# Designing a minibinder against spermidine N(1)-acetyltransferase

The target was spermidine N(1)-acetyltransferase from Bacteroidales.

Target sequence: MSELRTSLPDIKLRALEPEDLDWLYELENDRSLWDVGSAPMHYSRFALRQYIAAQPQDFFRDGELRLVVEADGQENPVGLVDLTNYSALDRRAEVGIALSAACRGCGYGRSALKSLEVYARRYLHLRMLYALVSAQYNERCRKTFLSVGYTLTATLKDWHRWGDKYEDIDLLQKNIVKNA

Starting binder sequence: ETEEELEEEAEEVARELRAGEIGEISDDVIERGRRLLDSDNPAIVMRLFLALFAVVNNSDPDEDSEQAREVRALLRPAAKLFRRHLRERRRDRL

Predicted structure:
Amino acid sequence: MSELRTSLPDIKLRALEPEDLDWLYELENDRSLWDVGSAPMHYSRFALRQYIAAQPQDFFRDGELRLVVEADGQENPVGLVDLTNYSALDRRAEVGIALSAACRGCGYGRSALKSLEVYARRYLHLRMLYALVSAQYNERCRKTFLSVGYTLTATLKDWHRWGDKYEDIDLLQKNIVKNA
Amino acid sequence: ETEEELEEEAEEVARELRAGEIGEISDDVIERGRRLLDSDNPAIVMRLFLALFAVVNNSDPDEDSEQAREVRALLRPAAKLFRRHLRERRRDRL
Repeated sequence: MSELRTSLPDIKLRALEPEDLDWLYELENDRSLWDVGSAPMHYSRFALRQYIAAQPQDFFRDGELRLVVEADGQENPVGLVDLTNYSALDRRAEVGIALSAACRGCGYGRSALKSLEVYARRYLHLRMLYALVSAQYNERCRKTFLSVGYTLTATLKDWHRWGDKYEDIDLLQKNIVKNA
Repeated sequence: ETEEELEEEAEEVARELRAGEIGEISDDVIERGRRLLDSDNPAIVMRLFLALFAVVNNSDPDEDSEQAREVRALLRPAAKLFRRHLRERRRDRL
């Protein structure tokens, strides 16, 4: 949202907990979000329970973390954020984000990205965050990253397979120390 | 190797992991598991992750044989690969 109201929705980031299982099951098995044409694989609650139990506990060793986005007034989480592909030498990580379908377009994405940036800067000591976003098929995601200060710095041609075709990927990045 | 052959081998390895005590898992099972974790097939990765998770979680954490150490060393990368496949099968959504 280019127009900032006096407040964005309040959210907080937390680790996955066993109580998130039913919500995670619905999110991960929502076929409308899957790669078209890939062989579908539904994950059982059993598999996702073990997935929750096996979450990485040390970002610096494991190179990744996943956090749940909670919002005031919502019974269930509204989404997930990720940091992956950690580079200690470059103090850099890739950002991923996925909101539940009912929670999209409400400002939660902007709030989650701002909170993740603060966490990454202050506690993980990162300087550079980046995101890889479909150039053709994910305009809302691209606009949201731009709205929180990421810059489109490249478009990678034919970079990512989606179904039986290849799509271009926009590289969005933000120096979160310089541009905080 | 065909995808069907890899899936059959993954099921065999997973059964051996689930059936064994961590210190008695053969070097052959360990090496086959390590190789299969290079698969791009999420069913293979999930199957191996679940089997590794089970054998490690049912083990004495103080068991320190070479086999136990090698099996435990596979769980972290297996979990990482499973998380990657879960993350990558859909686009970011806002």

Nothing here was measured in a laboratory: every structure and every outcome was computed.

## 1. Leu94 to Gln

The first thing to note about Leu94 to Gln is that it improved predicted affinity for the target. At the binder's very tip, leucine had rested against the target's Ile97, Leu99, Cys141 and Thr144. Glutamine left that largely nonpolar patch for the target's Arg104, which also formed a salt bridge with binder Asp92. Giving up hydrophobic contact would not usually help, so the benefit may have come from the tail rearranging. This candidate became the current lead.

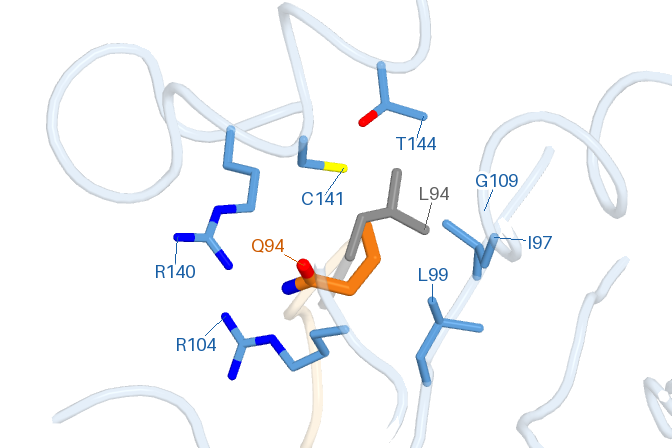
Leu94 to Gln, with the old side chain in gray, the new one in orange and target residues, including Ile97, Leu99, Arg104 and Cys141, in blue. Here and below, any dashes link polar atoms that lie close in one sampled model; a bond that most other predictions lack is treated as absent in the text.

## 2. Leu86 to His

With Leu86 to His, computed affinity trailed far behind that of the current lead. Leucine, on the binder's fourth helix, had nestled among the target's Glu28, Tyr43, Leu48 and Tyr51. With histidine, the binder could not be placed reliably, so there were no new contacts to read. A polar ring was probably a poor fit beside two tyrosines and a leucine. We kept Leu86.

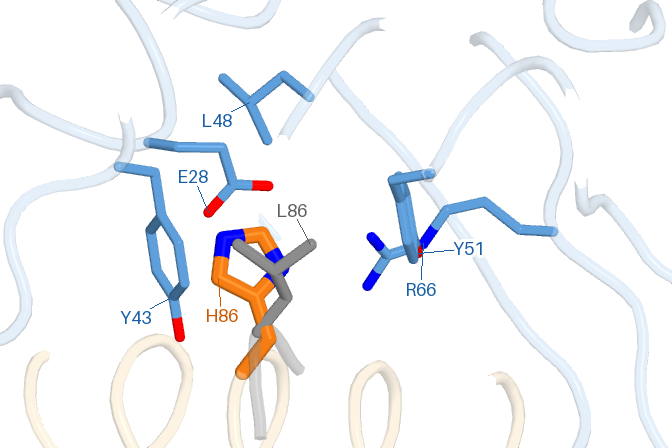
Leu86 to His, shown with the target's Glu28, Tyr43, Leu48 and Tyr51.

## 3. Phe49 to Leu

When introduced into the binder's third helix, Phe49 to Leu was predicted to impair binding severely. The phenylalanine had lain against Gln50, Tyr51 and Ala54 on a target helix, whereas leucine made no lasting contact. Farther away, binder Arg87 switched its salt bridge from the target's Glu64 to Asp82. Being hydrophobic was apparently not enough at position 49; the reach and flat face of the ring seemed to matter. Phe49 stayed.

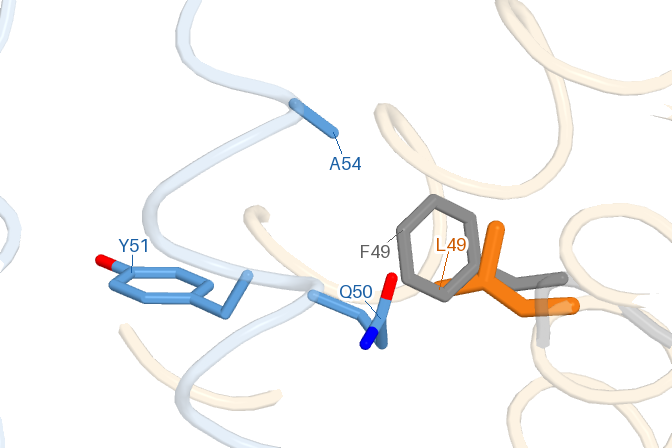
Phe49 to Leu, beside the target's Gln50, Tyr51 and Ala54.

## 4. Ala79 to Gln and Arg93 to Gly

As a result of Ala79 to Gln and Arg93 to Gly, a great deal of predicted affinity was lost. Ala79, on the fourth helix, had only grazed the target's Ala54, while Arg93, in the tail, had leaned on the target's Ile97. The candidate had no trustworthy bound arrangement. Glutamine may have crowded a tight spot, or glycine may have loosened the tail, but the pair could not tell us which. Neither was kept.

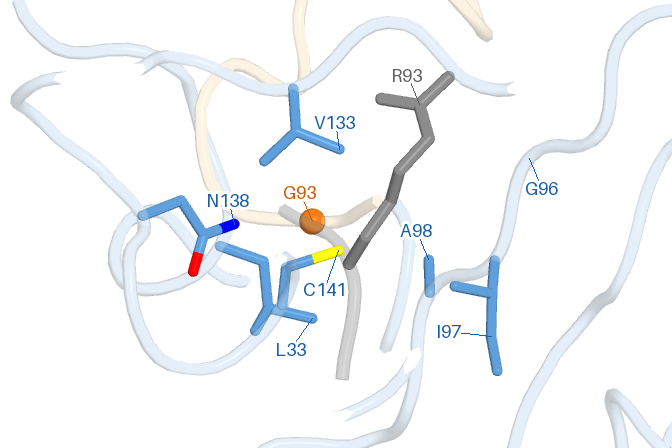
Arg93 to Gly, with the candidate laid onto the earlier design's pose, near the target's Gly96, Ile97, Ala98 and Asn138.

## 5. Gly23 to Ser and Ser39 to Leu

Notice that Gly23 to Ser with Ser39 to Leu left modelled affinity about where it was. Position 23 sat in a binder loop and position 39 in the second helix, and neither engaged the target consistently before or after. Some contacts shifted elsewhere, with binder Arg91 moving from the target's Asp35 to Tyr137, but to no evident advantage. The current lead stood.

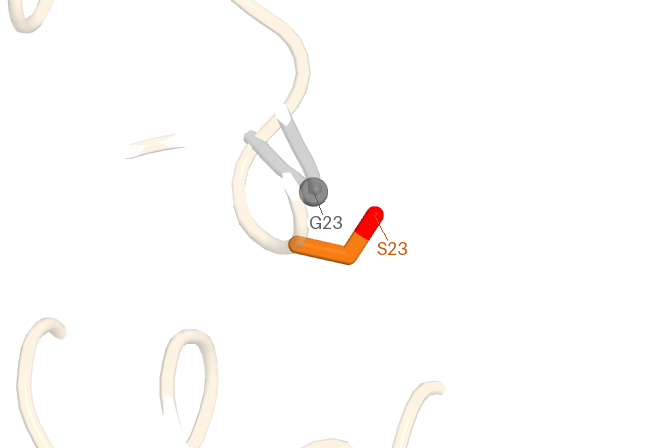
Gly23 to Ser, with no target residue close enough to be drawn.

## 6. Ala43 to Val and Leu86 to Ile

The predicted affinity conferred by Ala43 to Val and Leu86 to Ile exceeded that of the current lead. On the third helix, valine touched the target's Met41, just as alanine had. On the fourth, isoleucine kept the target's Glu28, Tyr43 and Tyr51 but let go of Leu48. In the tail, binder Asp92 left the target's Arg104 for Gly96 and Ile97.

Both substitutions preserved nonpolar character, which histidine at 86 had not. Beyond that, the contacts offered no clear explanation, and neither substitution could claim the gain alone. Both went forward in the new lead.

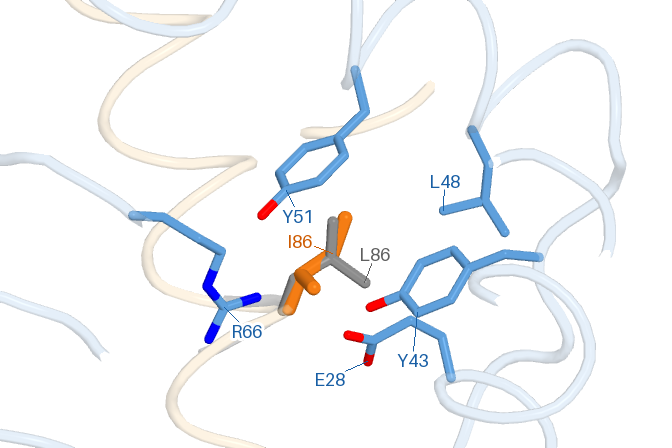
Leu86 to Ile, shown with the target's Glu28, Tyr43, Leu48 and Tyr51.

## 7. Gly23 to Ser

Introduced by itself, Gly23 to Ser had no appreciable effect on predicted binding. Neither glycine nor serine held any contact with the target from this loop. Serine restricts a backbone more than glycine does, but the loop apparently tolerated that without benefiting. We stayed with glycine.

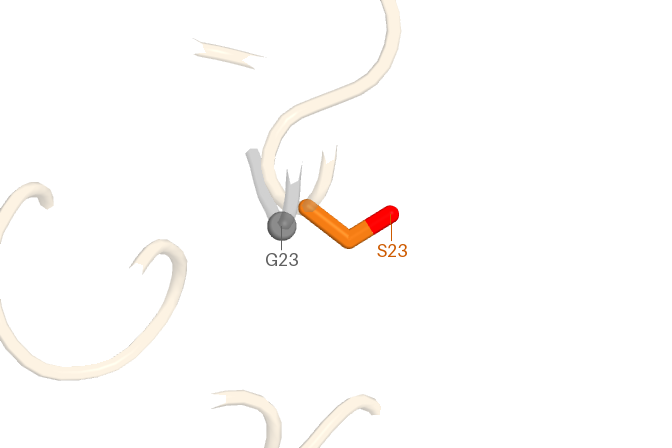
Gly23 to Ser, at a position with no target residue near enough to show.

## 8. Asp62 to Arg

With binder Asp62 changed to Arg, computed affinity was neither gained nor lost to any real extent. This was a full charge reversal, but in a loop where neither side chain made steady contact with the target. Presumably the charge had no partner close enough to matter. The substitution was not adopted.

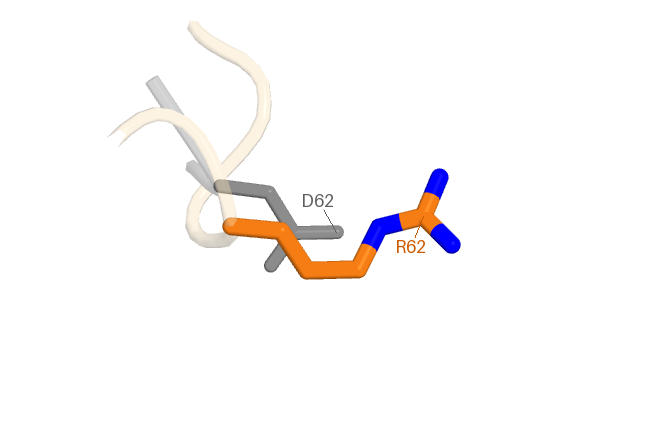
Asp62 to Arg, with no target residue in drawing range.

## 9. Phe53 to Met and Asp92 to Phe

The point to note for Phe53 to Met with Asp92 to Phe is that predicted affinity improved. On the third helix, Phe53 had covered the target's Gln50, Ala53 and Ala54, and methionine retained only Gln50.

In the tail, Asp92 had lain against the target's Gly96 and Ile97. Phenylalanine settled instead against Leu132, His160 and Ile169, adding a backbone-to-backbone hydrogen bond with Ser134 and keeping the backbone bond to Asn138. Next door, binder Arg91 gained a salt bridge to the target's Glu94. An aromatic ring on that largely hydrophobic strand surface was a plausible source of the gain, although the substitutions were not tested separately. Both entered the current lead.

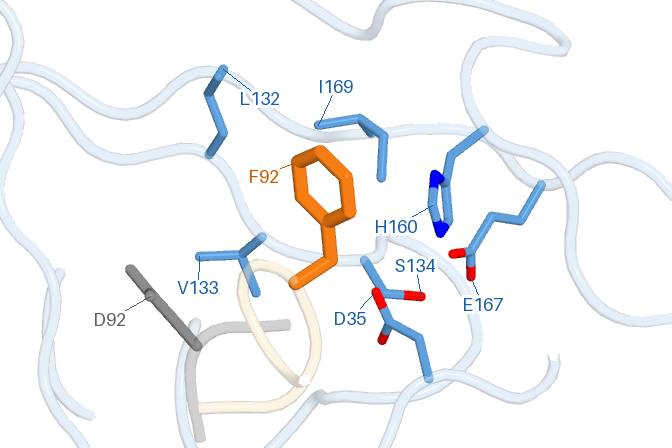
Asp92 to Phe, with the old binder laid onto the new pose, among the target's Leu132, Ser134, His160 and Ile169.

## 10. Pro42 to Tyr and Phe92 to Gly

For Pro42 to Tyr with Phe92 to Gly, modelled affinity fell short of the current lead's. Proline, on the third helix, had only skimmed the target's Ala39 and Met41. Tyrosine made fuller contact with Met41 and Tyr43, though binder Met46 lost its own contact with that target tyrosine. Glycine at 92 gave up the target's Leu132, His160 and Ile169 and the bond to Ser134, merely brushing Asn138. Vacating that patch was the likelier cost, but Tyr42 may have contributed. Both were dropped.

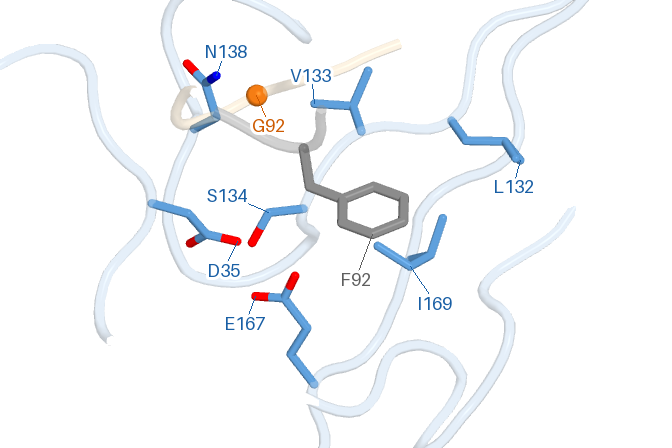
Phe92 to Gly, near the target's Leu132, Ser134, Asn138 and Ile169.

## 11. Ile86 to Leu and Glu88 to Tyr

When introduced together on the fourth helix, Ile86 to Leu and Glu88 to Tyr impaired predicted binding. Leucine recovered the contact with the target's Leu48. Tyrosine, replacing a glutamate that had scarcely reached the target's Asp35, rested against His160 and hydrogen-bonded to it.

So both positions gained contacts, and yet the candidate fared worse. Losses nearby may have outweighed them: binder Arg89 no longer hydrogen-bonded to the target's Tyr43, and binder Arg83 slipped off Gln55. We retained Ile86 and Glu88.

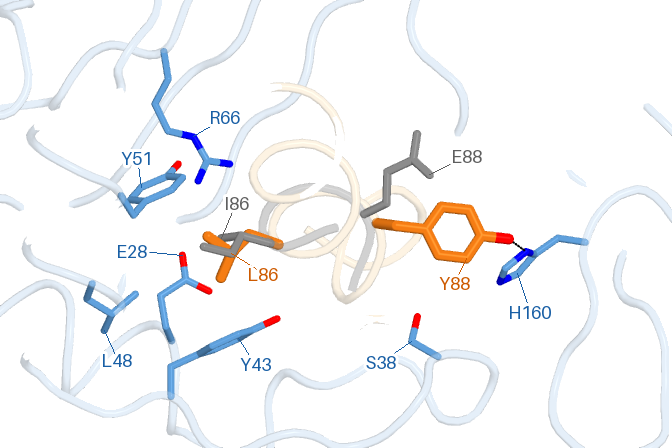
Ile86 to Leu and Glu88 to Tyr, with the target's Glu28, Tyr43, Leu48, Tyr51 and His160.

## 12. Lys80 to Tyr and Arg90 to Phe

Following Lys80 to Tyr and Arg90 to Phe, both on the fourth helix, expected affinity showed no real gain or loss. Tyrosine traded lysine's hydrogen bond to the backbone of the target's Asp62 for contact with Glu64. Arg90 had formed a salt bridge with the target's Glu28 and touched Leu33, but also sat near the like-charged Arg66. Phenylalanine lay against Leu33, Trp34 and Trp162, while binder Arg89 took up a bridge to Glu28 and lost its hold on Trp34 and Asp35. It looked like an even exchange, and the current lead was unchanged.

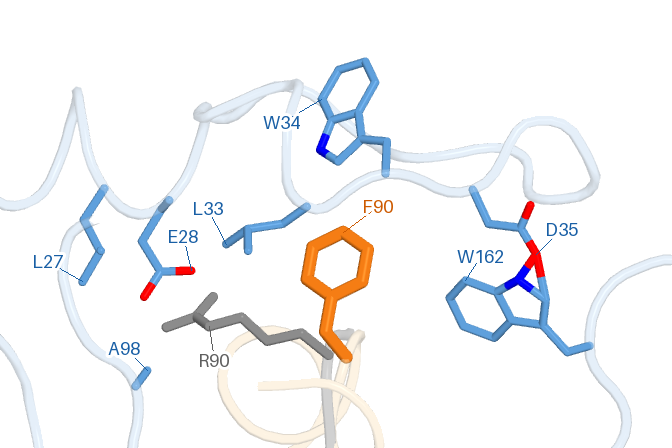
Arg90 to Phe, beside the target's Glu28, Leu33, Trp34 and Trp162.

## 13. Met53 to His and Phe92 to Gly

Note that Met53 to His with Phe92 to Gly weakened predicted affinity sharply. Histidine hydrogen-bonded to the target's Gln50, where methionine had simply lain against it. Glycine kept the backbone bond to the target's Asn138 but again abandoned the hydrophobic patch. Its binder neighbor Arg93 swung from the target's Trp162 and Glu167 toward Leu33 and Trp34.

Both candidates carrying Gly92 had lost ground, which suggested that the ring anchored the tail. The steeper drop here might have reflected histidine at 53, but that was never isolated. Neither substitution was kept.

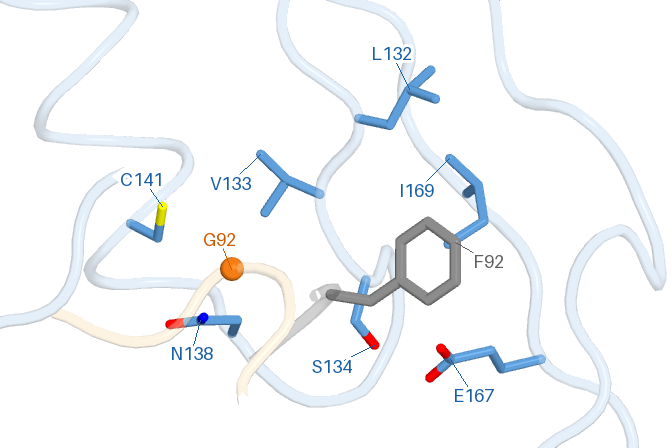
Phe92 to Gly, shown with the target's Leu132, Ser134, Asn138, Glu167 and Ile169.

## 14. Asn57 to Val and Arg87 to Phe

The computed affinity conferred by Asn57 to Val and Arg87 to Phe trailed that of the current lead. On the third helix, valine lost asparagine's faint contact with the target's Gln50. On the fourth, Arg87 had lain across the target's Asp82 and Thr84 and formed a salt bridge with Glu64. Phenylalanine spread farther, to Glu94 and Gly96, but could not make the bridge. Such an acidic surface probably preferred a positive charge, although valine could have shared the blame. We set both aside.

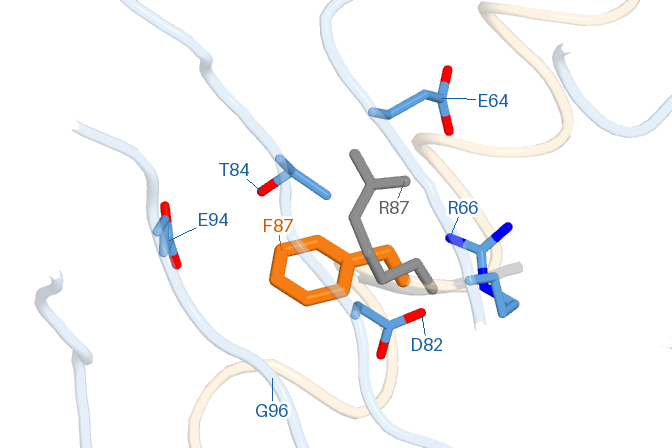
Arg87 to Phe, over the target's Glu64, Asp82, Thr84 and Glu94.

## 15. Phe49 to Ser

Introducing Phe49 to Ser greatly impaired modelled binding. The small polar side chain held none of the ring's contacts with the target's Gln50, Tyr51 and Ala54, and a new hydrogen bond from binder Asn57 to Gln50 did not compensate. Leucine and serine differ greatly in polarity, yet both let go of this helix, which pointed to the ring's size and shape as the missing ingredient. Phe49 remained.

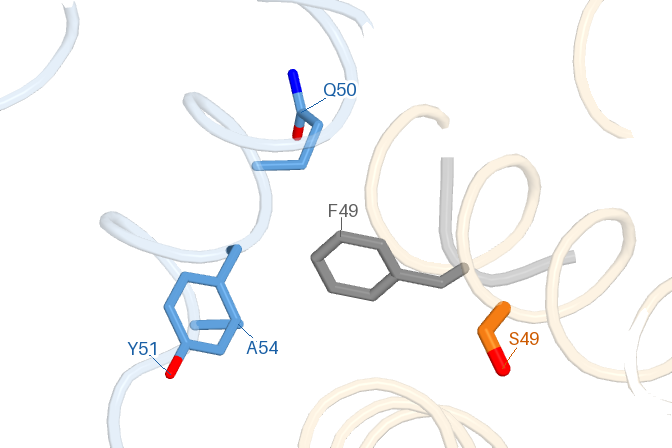
Phe49 to Ser, next to the target's Gln50, Tyr51 and Ala54.

## 16. Asn57 to Gln and Glu88 to Asp

As a result of Asn57 to Gln and Glu88 to Asp, little predicted affinity was either gained or lost. The longer glutamine turned a glancing contact with the target's Gln50 into a hydrogen bond, while the shorter aspartate lost glutamate's marginal touch on the target's Asp35. A hydrogen bond at the edge of an interface competes with water, which may be why this one brought no visible reward. The current lead stood.

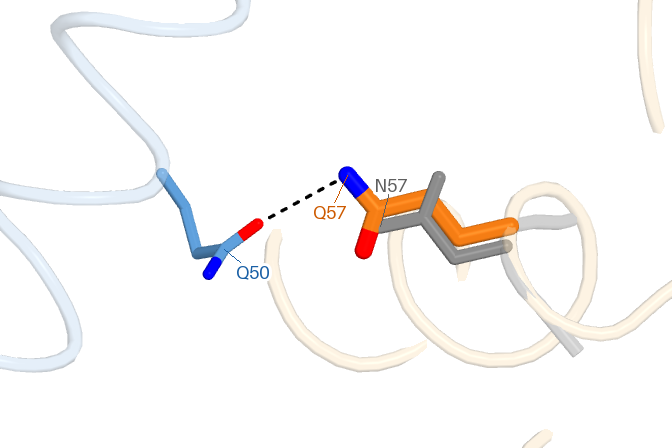
Asn57 to Gln, shown with the target's Gln50.

## 17. Arg89 to Tyr

For Arg89 to Tyr, the finding to note is weaker predicted affinity. From the end of the fourth helix, Arg89 had lain against the target's Trp34, Ser38 and Tyr43. It had hydrogen-bonded to Tyr43 and the Met41 backbone, and its own backbone had bonded to that of Asp35. Tyrosine touched only the target's Pro40, and binder Arg87 also lost its salt bridge to Glu64. A long, flexible hydrogen-bond donor apparently fitted this target loop in a way a rigid ring could not. We kept the arginine.

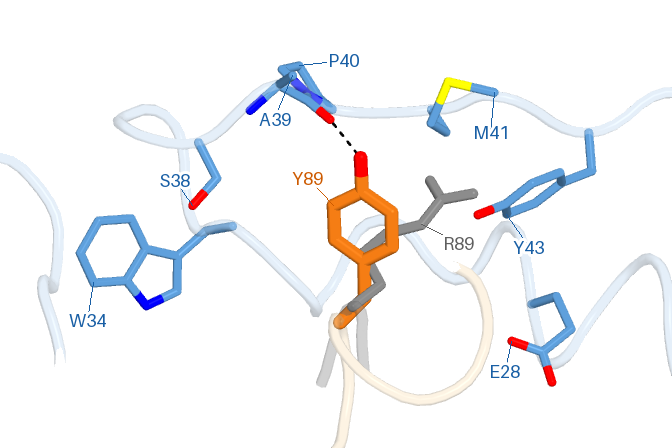
Arg89 to Tyr, along the target's Trp34, Ser38, Pro40, Met41 and Tyr43.

## 18. His85 to Phe

The predicted affinity conferred by His85 to Phe roughly equalled that of the current lead. From the fourth helix, either ring made only glancing contact with the target's Tyr43, so the extra hydrophobicity probably had little surface to bury. His85 was retained.

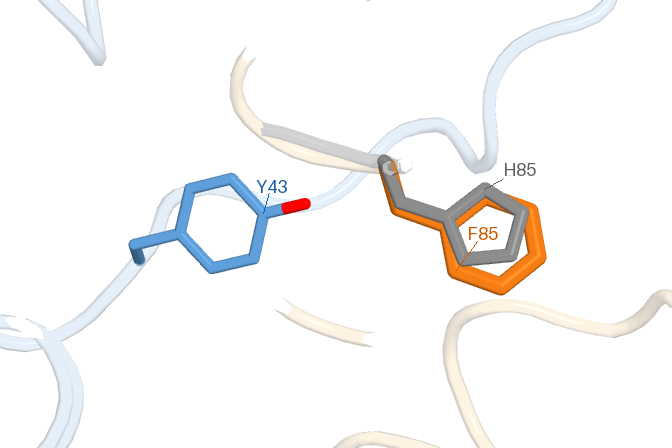
His85 to Phe, near the target's Tyr43.

## The resulting design

The best design overall was candidate 9, carrying Ala43 to Val, Phe53 to Met, Leu86 to Ile, Asp92 to Phe and Leu94 to Gln. It was predicted to bind far better than the starting design, and its interface was modelled with confidence.

Final binder sequence: ETEEELEEEAEEVARELRAGEIGEISDDVIERGRRLLDSDNPVIVMRLFLALMAVVNNSDPDEDSEQAREVRALLRPAAKLFRRHIRERRRFRQ

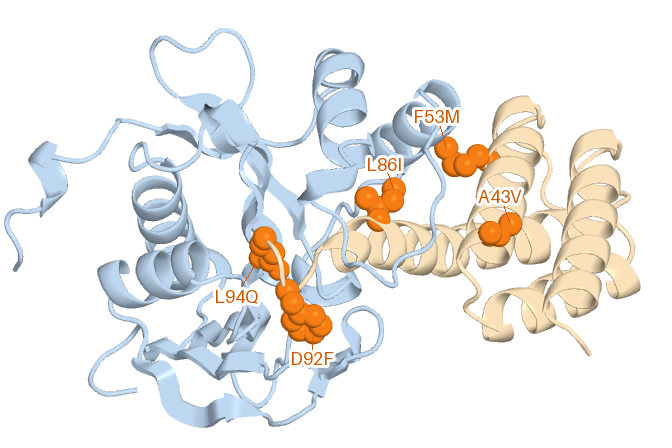
The whole final complex, with the target in pale blue, the binder in pale orange and the side chains that differ from the start as orange spheres.

## What this target wants from a binder

The predictions favored a largely nonpolar core against the target's Tyr43 and its helix from Phe46 to Ala54. Binder Phe49 had the clearest support, as both smaller replacements were very costly. Position 86 suited isoleucine or leucine and did not tolerate histidine. Binder Met46, Leu50 and Phe82 also lined this core, but were never varied.

Around the core, the predictions favored arginine at 89, to hydrogen-bond with the target's Met41 backbone and Tyr43. Less certainly, they favored arginine at 87, facing the target's acidic strand surface. Binder Arg76 and Arg83, both untested, added salt bridges to the target's Asp62 and Glu64. In the tail, the preferred residues were glutamine at 94 and, judging from paired substitutions, phenylalanine at 92 against the target's Leu132, His160 and Ile169.

The changes to avoid, on these predictions, were shrinking position 49, putting a polar ring at 86, trading Arg89 or probably Arg87 for an aromatic, and probably placing glycine at 92 or 93. Substitutions away from the target or at the rim of the interface generally offered little, and new contacts alone did not guarantee better predicted binding.